# Replacements in a minibinder against PhoU

The target was the phosphate-specific transport system accessory protein PhoU, from Chromatiaceae.

Target sequence: MTESHSLIEKKRDALREGIVGMSRLVETALHGSLDALRRQDFTLARAVIDADATINQERRALEQQALVVLAAHQPAGPDLRLIGASLDIITEMERIADHAADVAVILLRTEGQSLPDAPVARIVAMGELAATMFTDVMAIYASGADAMRARSAVASEASVDRQEQQAIQELAAWMCQSPQSSLIGIKLVWIAHHYERVADRATNIAERLVFVATGETPDLN

Starting binder: SEEAEFVESLVELFFKLLRLTDDDDFDGSWKLFDLFEEIVKAFGNGMDVGVVDNFDDFLELLKEFS

Co-folded model of the target and the binder:
Amino acid sequence: MTESHSLIEKKRDALREGIVGMSRLVETALHGSLDALRRQDFTLARAVIDADATINQERRALEQQALVVLAAHQPAGPDLRLIGASLDIITEMERIADHAADVAVILLRTEGQSLPDAPVARIVAMGELAATMFTDVMAIYASGADAMRARSAVASEASVDRQEQQAIQELAAWMCQSPQSSLIGIKLVWIAHHYERVADRATNIAERLVFVATGETPDLN
Amino acid sequence: SEEAEFVESLVELFFKLLRLTDDDDFDGSWKLFDLFEEIVKAFGNGMDVGVVDNFDDFLELLKEFS
């Protein structure tokens, strides 16, 4: 066969398709956590938690697939950068899913308790921005790395940081009015922080996409 | 106000505790949160606004459990 490069292209394409598939599971977990929080839907929160094992299984399968490609084919240049970045992206995706699962677990711990409407709405809004950042960086991964698009996709990180600070201020004011609700307020602060961590990890993915495109290792924070 | 100072201290302590764990150590973060929650409940059950006077002792105690 005269198509040995075609074999590595097929395995590279299969790995990319698997990573895109995993990213859709992670998107489902993120949006599930946001919907659960918005509606205080504890059944949905449990579903988000239960789905985390499937995402972990997919991470392990994709890591093994990437290592087999590295061991069997000795890729070079852009292919080597892509496989290396793919391992990092798989790790970041699994961590993002862990944050979504933790939001669901924290929410379950609030069952039977009254949550303040305005701070919850702010946390949902910042979490939707973080989820959009993740969707956008994975769309760039799927279509082929583009350094300019990758940098643009995470421009919202500063807005997520600002909304976290605003959520903390609103929660602190609420806790002052009702000190008995201090642990509820801290739980909601922790949920907001989880979504800030999602945004930060989306920027780590963008950094890896710039690396694939250019060979540079930027700090996009 | 005294309540505002207490709430600010509580939020600050919480983030100090989160920084004791690696960002990738989700299990560790949960262990520290559970400890934080137990200590805050213990202080709330036996204490009023005077919790501020014991803040340094409270923080030191939490560091010893980490």

Every structure and binding outcome here came from computational prediction, not from measurement.

## K41L

We begin in the binder's second helix, where K41L was predicted to weaken binding greatly. The lysine had rested against target L183. Leucine might seem a natural partner there, yet the variant could not be placed reliably, leaving no contacts to explain why. The starting design remained the running best.

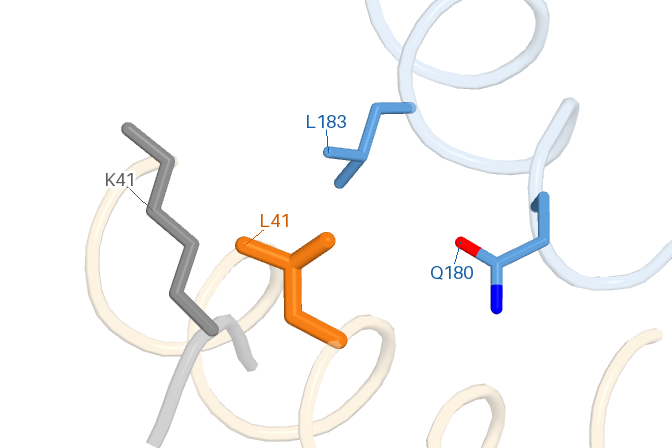
K41L near target Q180 and L183, with the old side chain gray, the new one orange and target residues blue. Throughout, dashed lines are the polar contacts of just the one model drawn; the text goes by what most predictions agree on, which may be fewer bonds.

## V11Y

V11Y, in the first helix, also underperformed badly in silico. Valine had only grazed target I168 and I186. A bulky ring with a polar tip may have suited this greasy spot poorly, but the variant's position was too uncertain to tell.

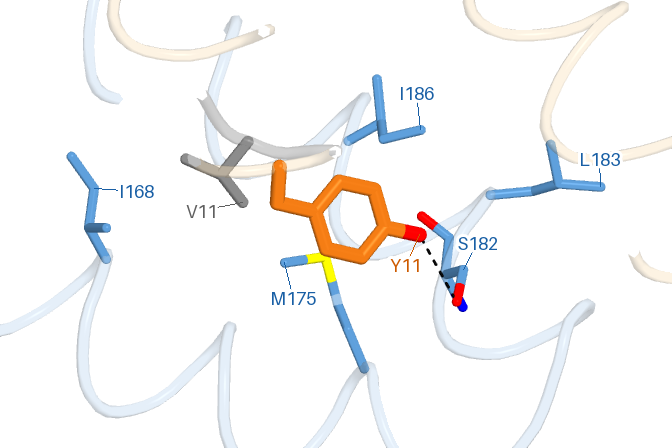
V11Y among target I168, M175 and I186.

## D23S and S29T

The calculation strongly disfavored D23S with S29T. Binder D23, in the loop between the helices, had formed salt bridges with target R197 and R201, while S29 had brushed target W190. Serine removed the charge and threonine added a branch, but no dependable complex emerged to show what followed.

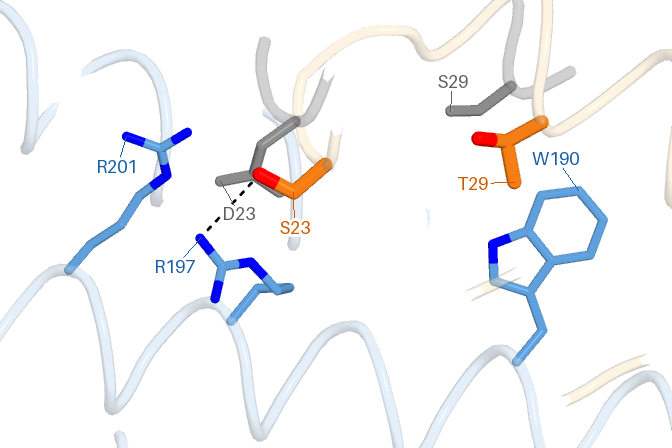
D23S and S29T near target W190, R197 and R201.

## V11W and W30L

With V11W and W30L, the modelled interface deteriorated. The new tryptophan reached target I168, M175 and I186. Leucine at 30 kept target V105, R109 and W190, but lost I106 and the hydrogen bond to D102, which its side chain cannot donate. The binder also shifted, pulling its V7 away from target A172, M175 and C176. Those losses may have outweighed the gains.

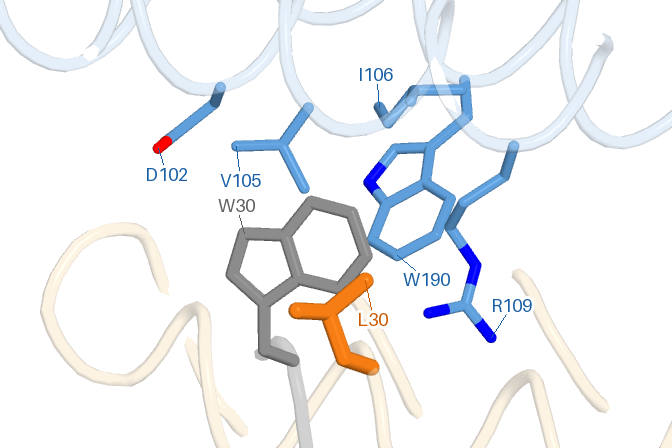
W30L beside target D102, V105, I106, R109 and W190.

## D23A and F26L

D23A with F26L was predicted to bind far more weakly. Alanine could not make the loop's salt bridges, and leucine removed a ring that had lain across target R95, D98, H99 and D102. With no trustworthy placement, the two effects could not be separated.

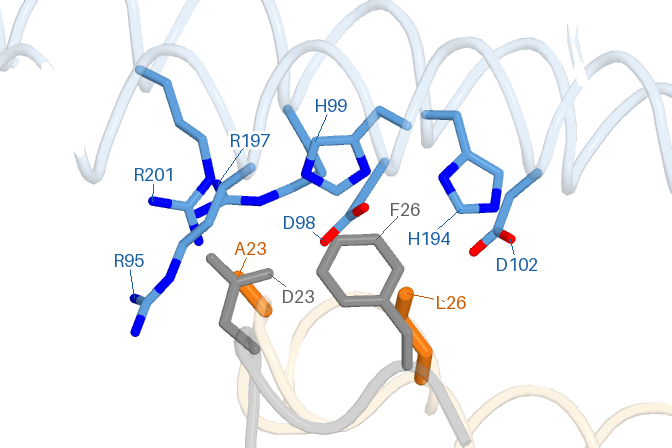
F26L and D23A near target D98, D102, R197 and R201.

## F14N and F33Y

Next came F14N and F33Y, which underperformed by a wide margin in silico. Binder F14 had met target I186, V189 and W190, and binder F33 had met K187 and W190. Both replacements brought polar groups to a largely hydrophobic patch, a plausible cost, although the arrangement was unresolved.

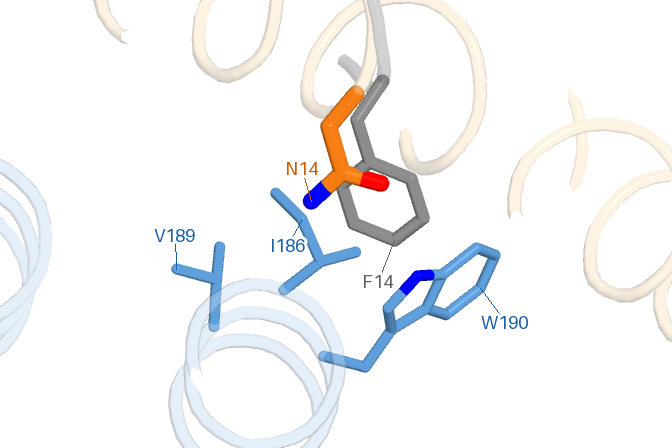
F14N beside target I186, V189 and W190.

## V7T and L18F

V7T with L18F was heavily disfavored by the calculation. Threonine put a hydroxyl where valine had touched target A172, M175 and C176, and phenylalanine added bulk where leucine had met target W190. The model found no convincing fit.

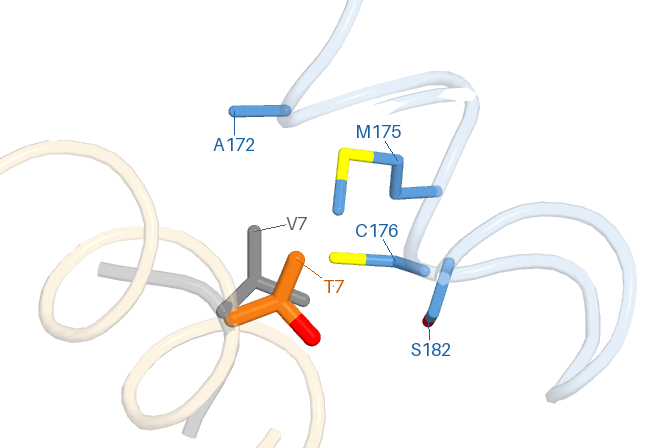
V7T near target A172, M175 and C176.

## L10A and D23N

The modelled interface deteriorated sharply with L10A and D23N. Alanine shortened a side chain that had reached target I186, and asparagine kept the aspartate's shape without its attraction to target R197 and R201. Either might have mattered, but the binder's position was unreliable.

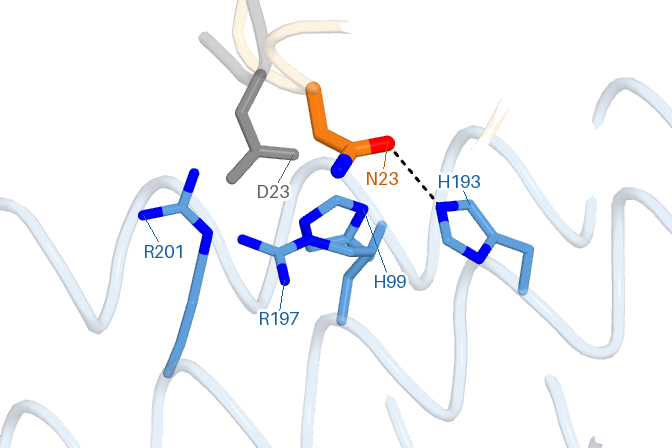
D23N near target R197 and R201.

## S29I and F33W

Together, S29I and F33W were predicted to weaken binding severely. Both enlarged side chains beside target W190, so crowding was a possibility, though no credible complex was available to check it.

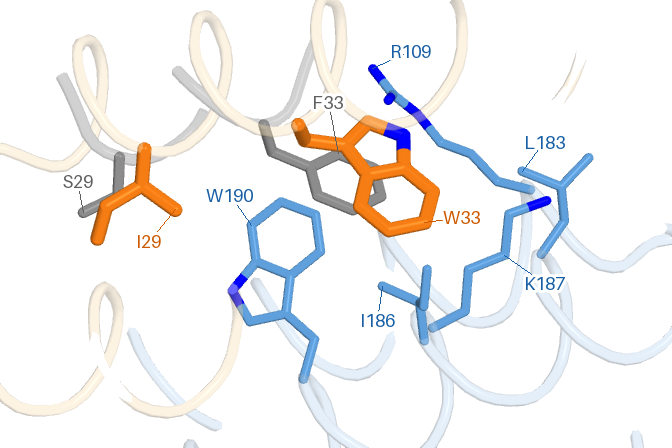
F33W and S29I around target K187 and W190.

## F26H and F33I

F26H with F33I fell far behind in silico. Histidine offered a smaller, polar ring near target D98 and D102, while isoleucine removed the flat face that had met target K187 and W190. This variant could not be positioned with confidence either, and the starting design was still the running best.

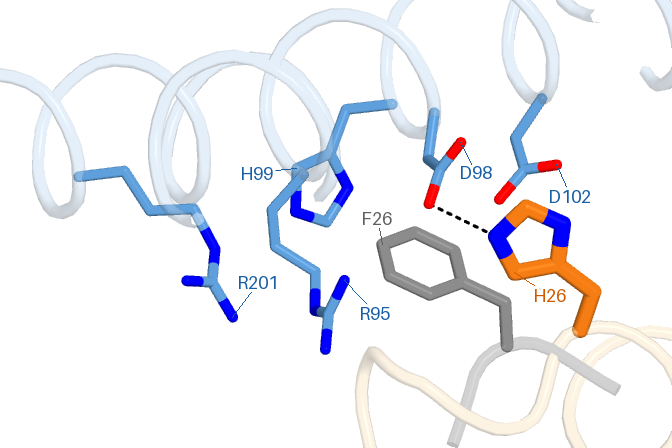
F26H near target R95, D98, H99 and D102.

## F26R and G44I

F26R with G44I was predicted to strengthen binding. Where phenylalanine had simply lain against the surface, arginine formed salt bridges with target D52, D98 and D102. Farther along the second helix, glycine had made no lasting contact, whereas isoleucine reached target Q180 and L183. Binder D23 lost its backbone hydrogen bond to target R201.

Matching an acidic cluster and covering more hydrophobic surface could each have helped, but neither was tested alone. Both replacements were carried forward in the new running best.

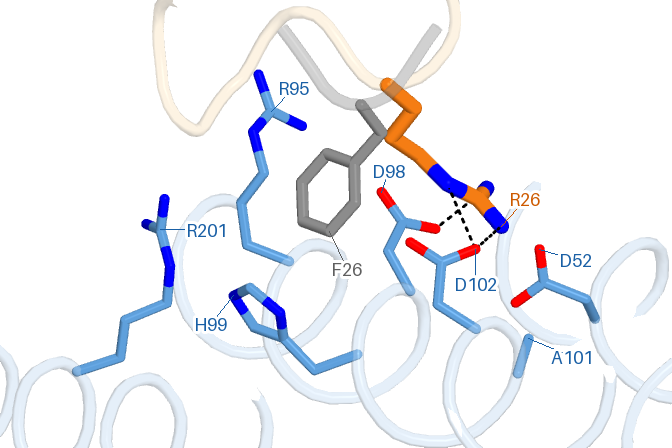
F26R beside target D52, D98 and D102.

## D23R and F33Y

Adding D23R and F33Y left predicted binding about the same. Arginine gave up the salt bridges to target R197 and R201, though it still lay against R197 despite their like charges. Tyrosine hydrogen-bonded to target K187 and kept W190, but lost I186. The loop's salt bridges thus appeared dispensable in this combination. Neither replacement was kept.

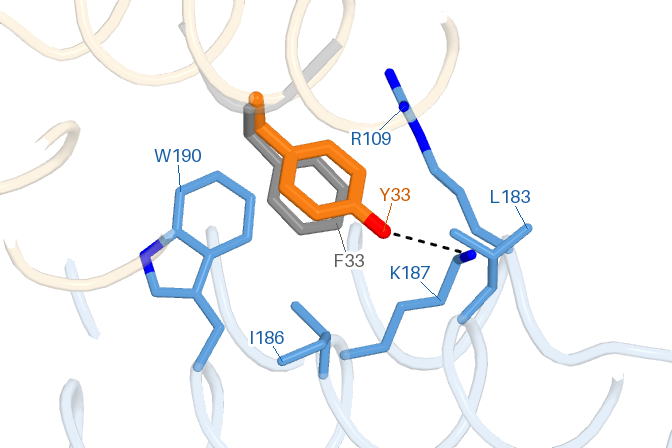
F33Y near target I186, K187 and W190.

## F33Y

On its own, F33Y underperformed the running best in silico. The ring still touched target I186, K187 and W190, and its hydroxyl added a hydrogen bond to K187, so the contacts did not explain the decline. Shedding water from the hydroxyl may have cost more than the bond returned. The comparison also hinted that D23R had compensated in the previous variant.

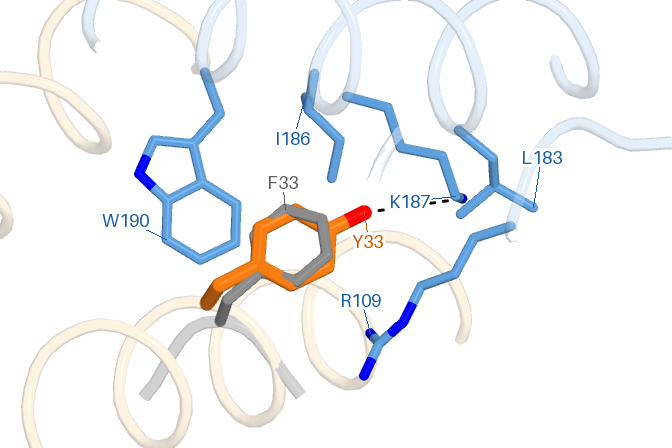
F33Y alone, beside target I186, K187 and W190.

## V7T and D23I

For V7T with D23I, the calculation predicted much weaker binding. Threonine retained target M175 but lost A172 and C176. Isoleucine touched target R197 but could form neither salt bridge, and neighboring binder D24 no longer nestled against target R95. Losses at two separate sites may have added up.

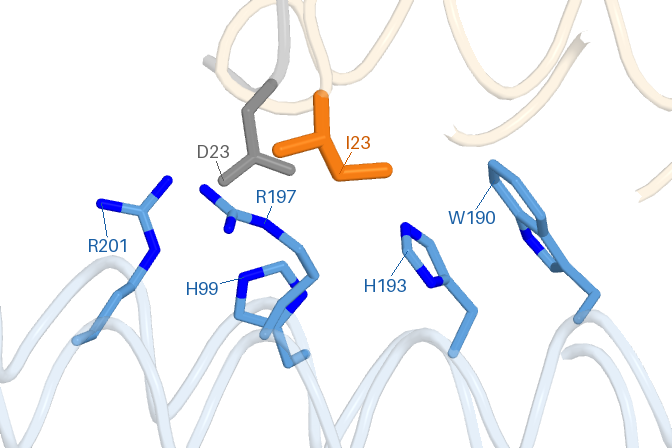
D23I near target R197 and R201.

## F14N and D23R

F14N with D23R made the modelled interface deteriorate greatly. Asparagine traded the ring's contacts with target I186, V189 and W190 for a hydrogen bond to W190, and arginine made no persistent contact. Binder F15 also lost target V189, and binder W30 lost target W190. Since D23R had been tolerated alongside F33Y, suspicion fell on F14N, although it was never isolated.

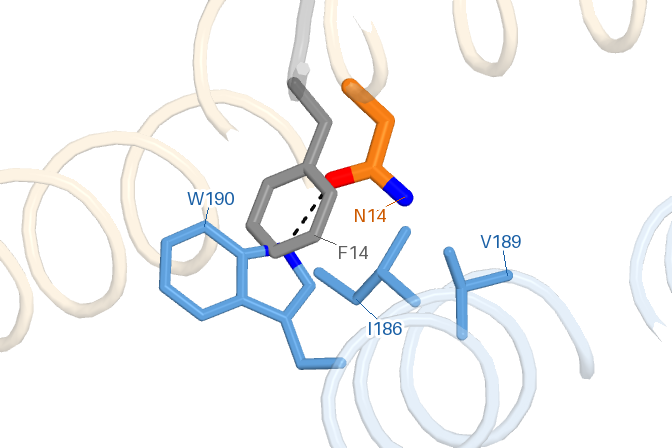
F14N against target I186, V189 and W190.

## E3G and K41R

E3G with K41R was probably disfavored by the calculation. Glycine, early in the first helix, kept only a faint contact with target C176, while arginine met target L183 just as lysine had. Glycine may also have loosened the helix. The running best was unchanged.

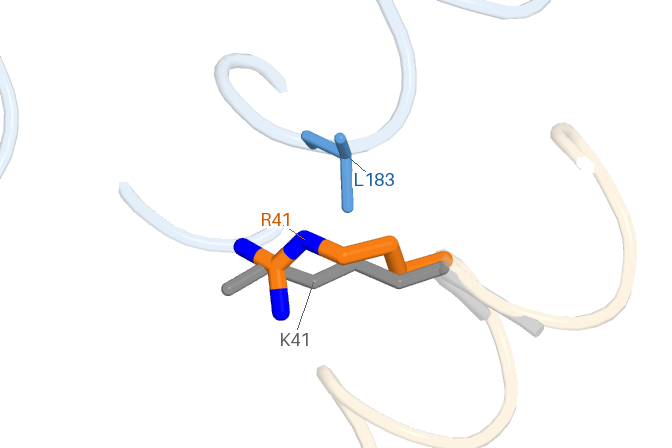
K41R beside target L183.

## V40I

V40I outperformed the running best in silico and was kept. Both side chains touched target L183, and isoleucine's extra carbon may have made the fit snugger. Elsewhere, binder A4 gained target S178 and P179, and binder E8 gained target M175, while binder F14 lost target V189 and binder F36 lost target I186. The benefit may therefore have come partly from a resettling of the interface.

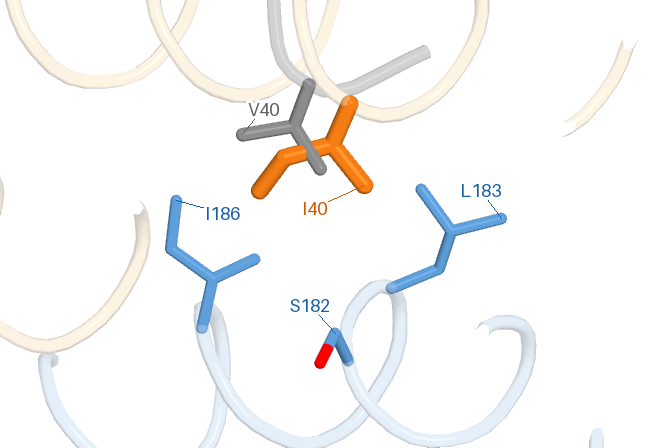
V40I near target S182, L183 and I186.

## The resulting design

The best design overall carried F26R, V40I and G44I. It was predicted to bind far more tightly than the start, with a confidently modelled interface.

Final binder: SEEAEFVESLVELFFKLLRLTDDDDRDGSWKLFDLFEEIIKAFINGMDVGVVDNFDDFLELLKEFS

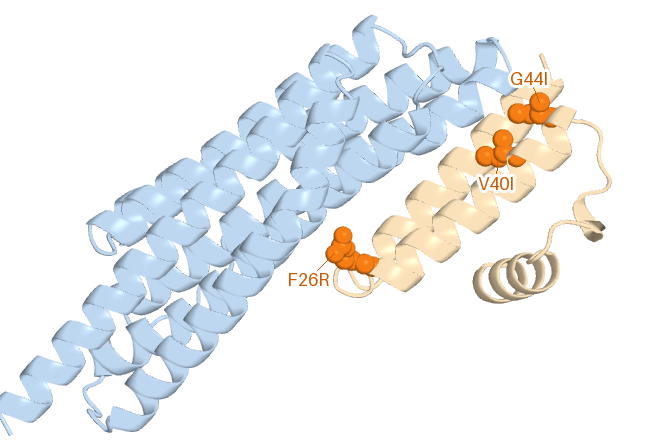
The final complex, with the target pale blue, the binder pale orange and side chains that differ from the start as orange spheres.

## What the predictions favor

The predictions favored a hydrophobic center, with binder F14, F15, L18, W30 and F33 covering the surface around target I186, V189 and W190, and W30 also hydrogen-bonding to target D102. Small nonpolar side chains at binder 7 and 11 sat near target M175. Isoleucines at 40 and 44 covered target L183, with lysine retained at 41.

Around that center, the best design matched charges. Binder R26 paired with target D98 and D102, while binder D34 and E37 met target R109, and E37 also K187. Binder D23 and D24 faced the cluster of target R95, R197 and R201, though aspartate at 23 was not always required.

The clearest replacements to avoid were tyrosine at 11 or 33 and leucine at 41, each disfavored alone. Paired variants also cautioned against polar side chains at 7 and 14, and against giving up W30.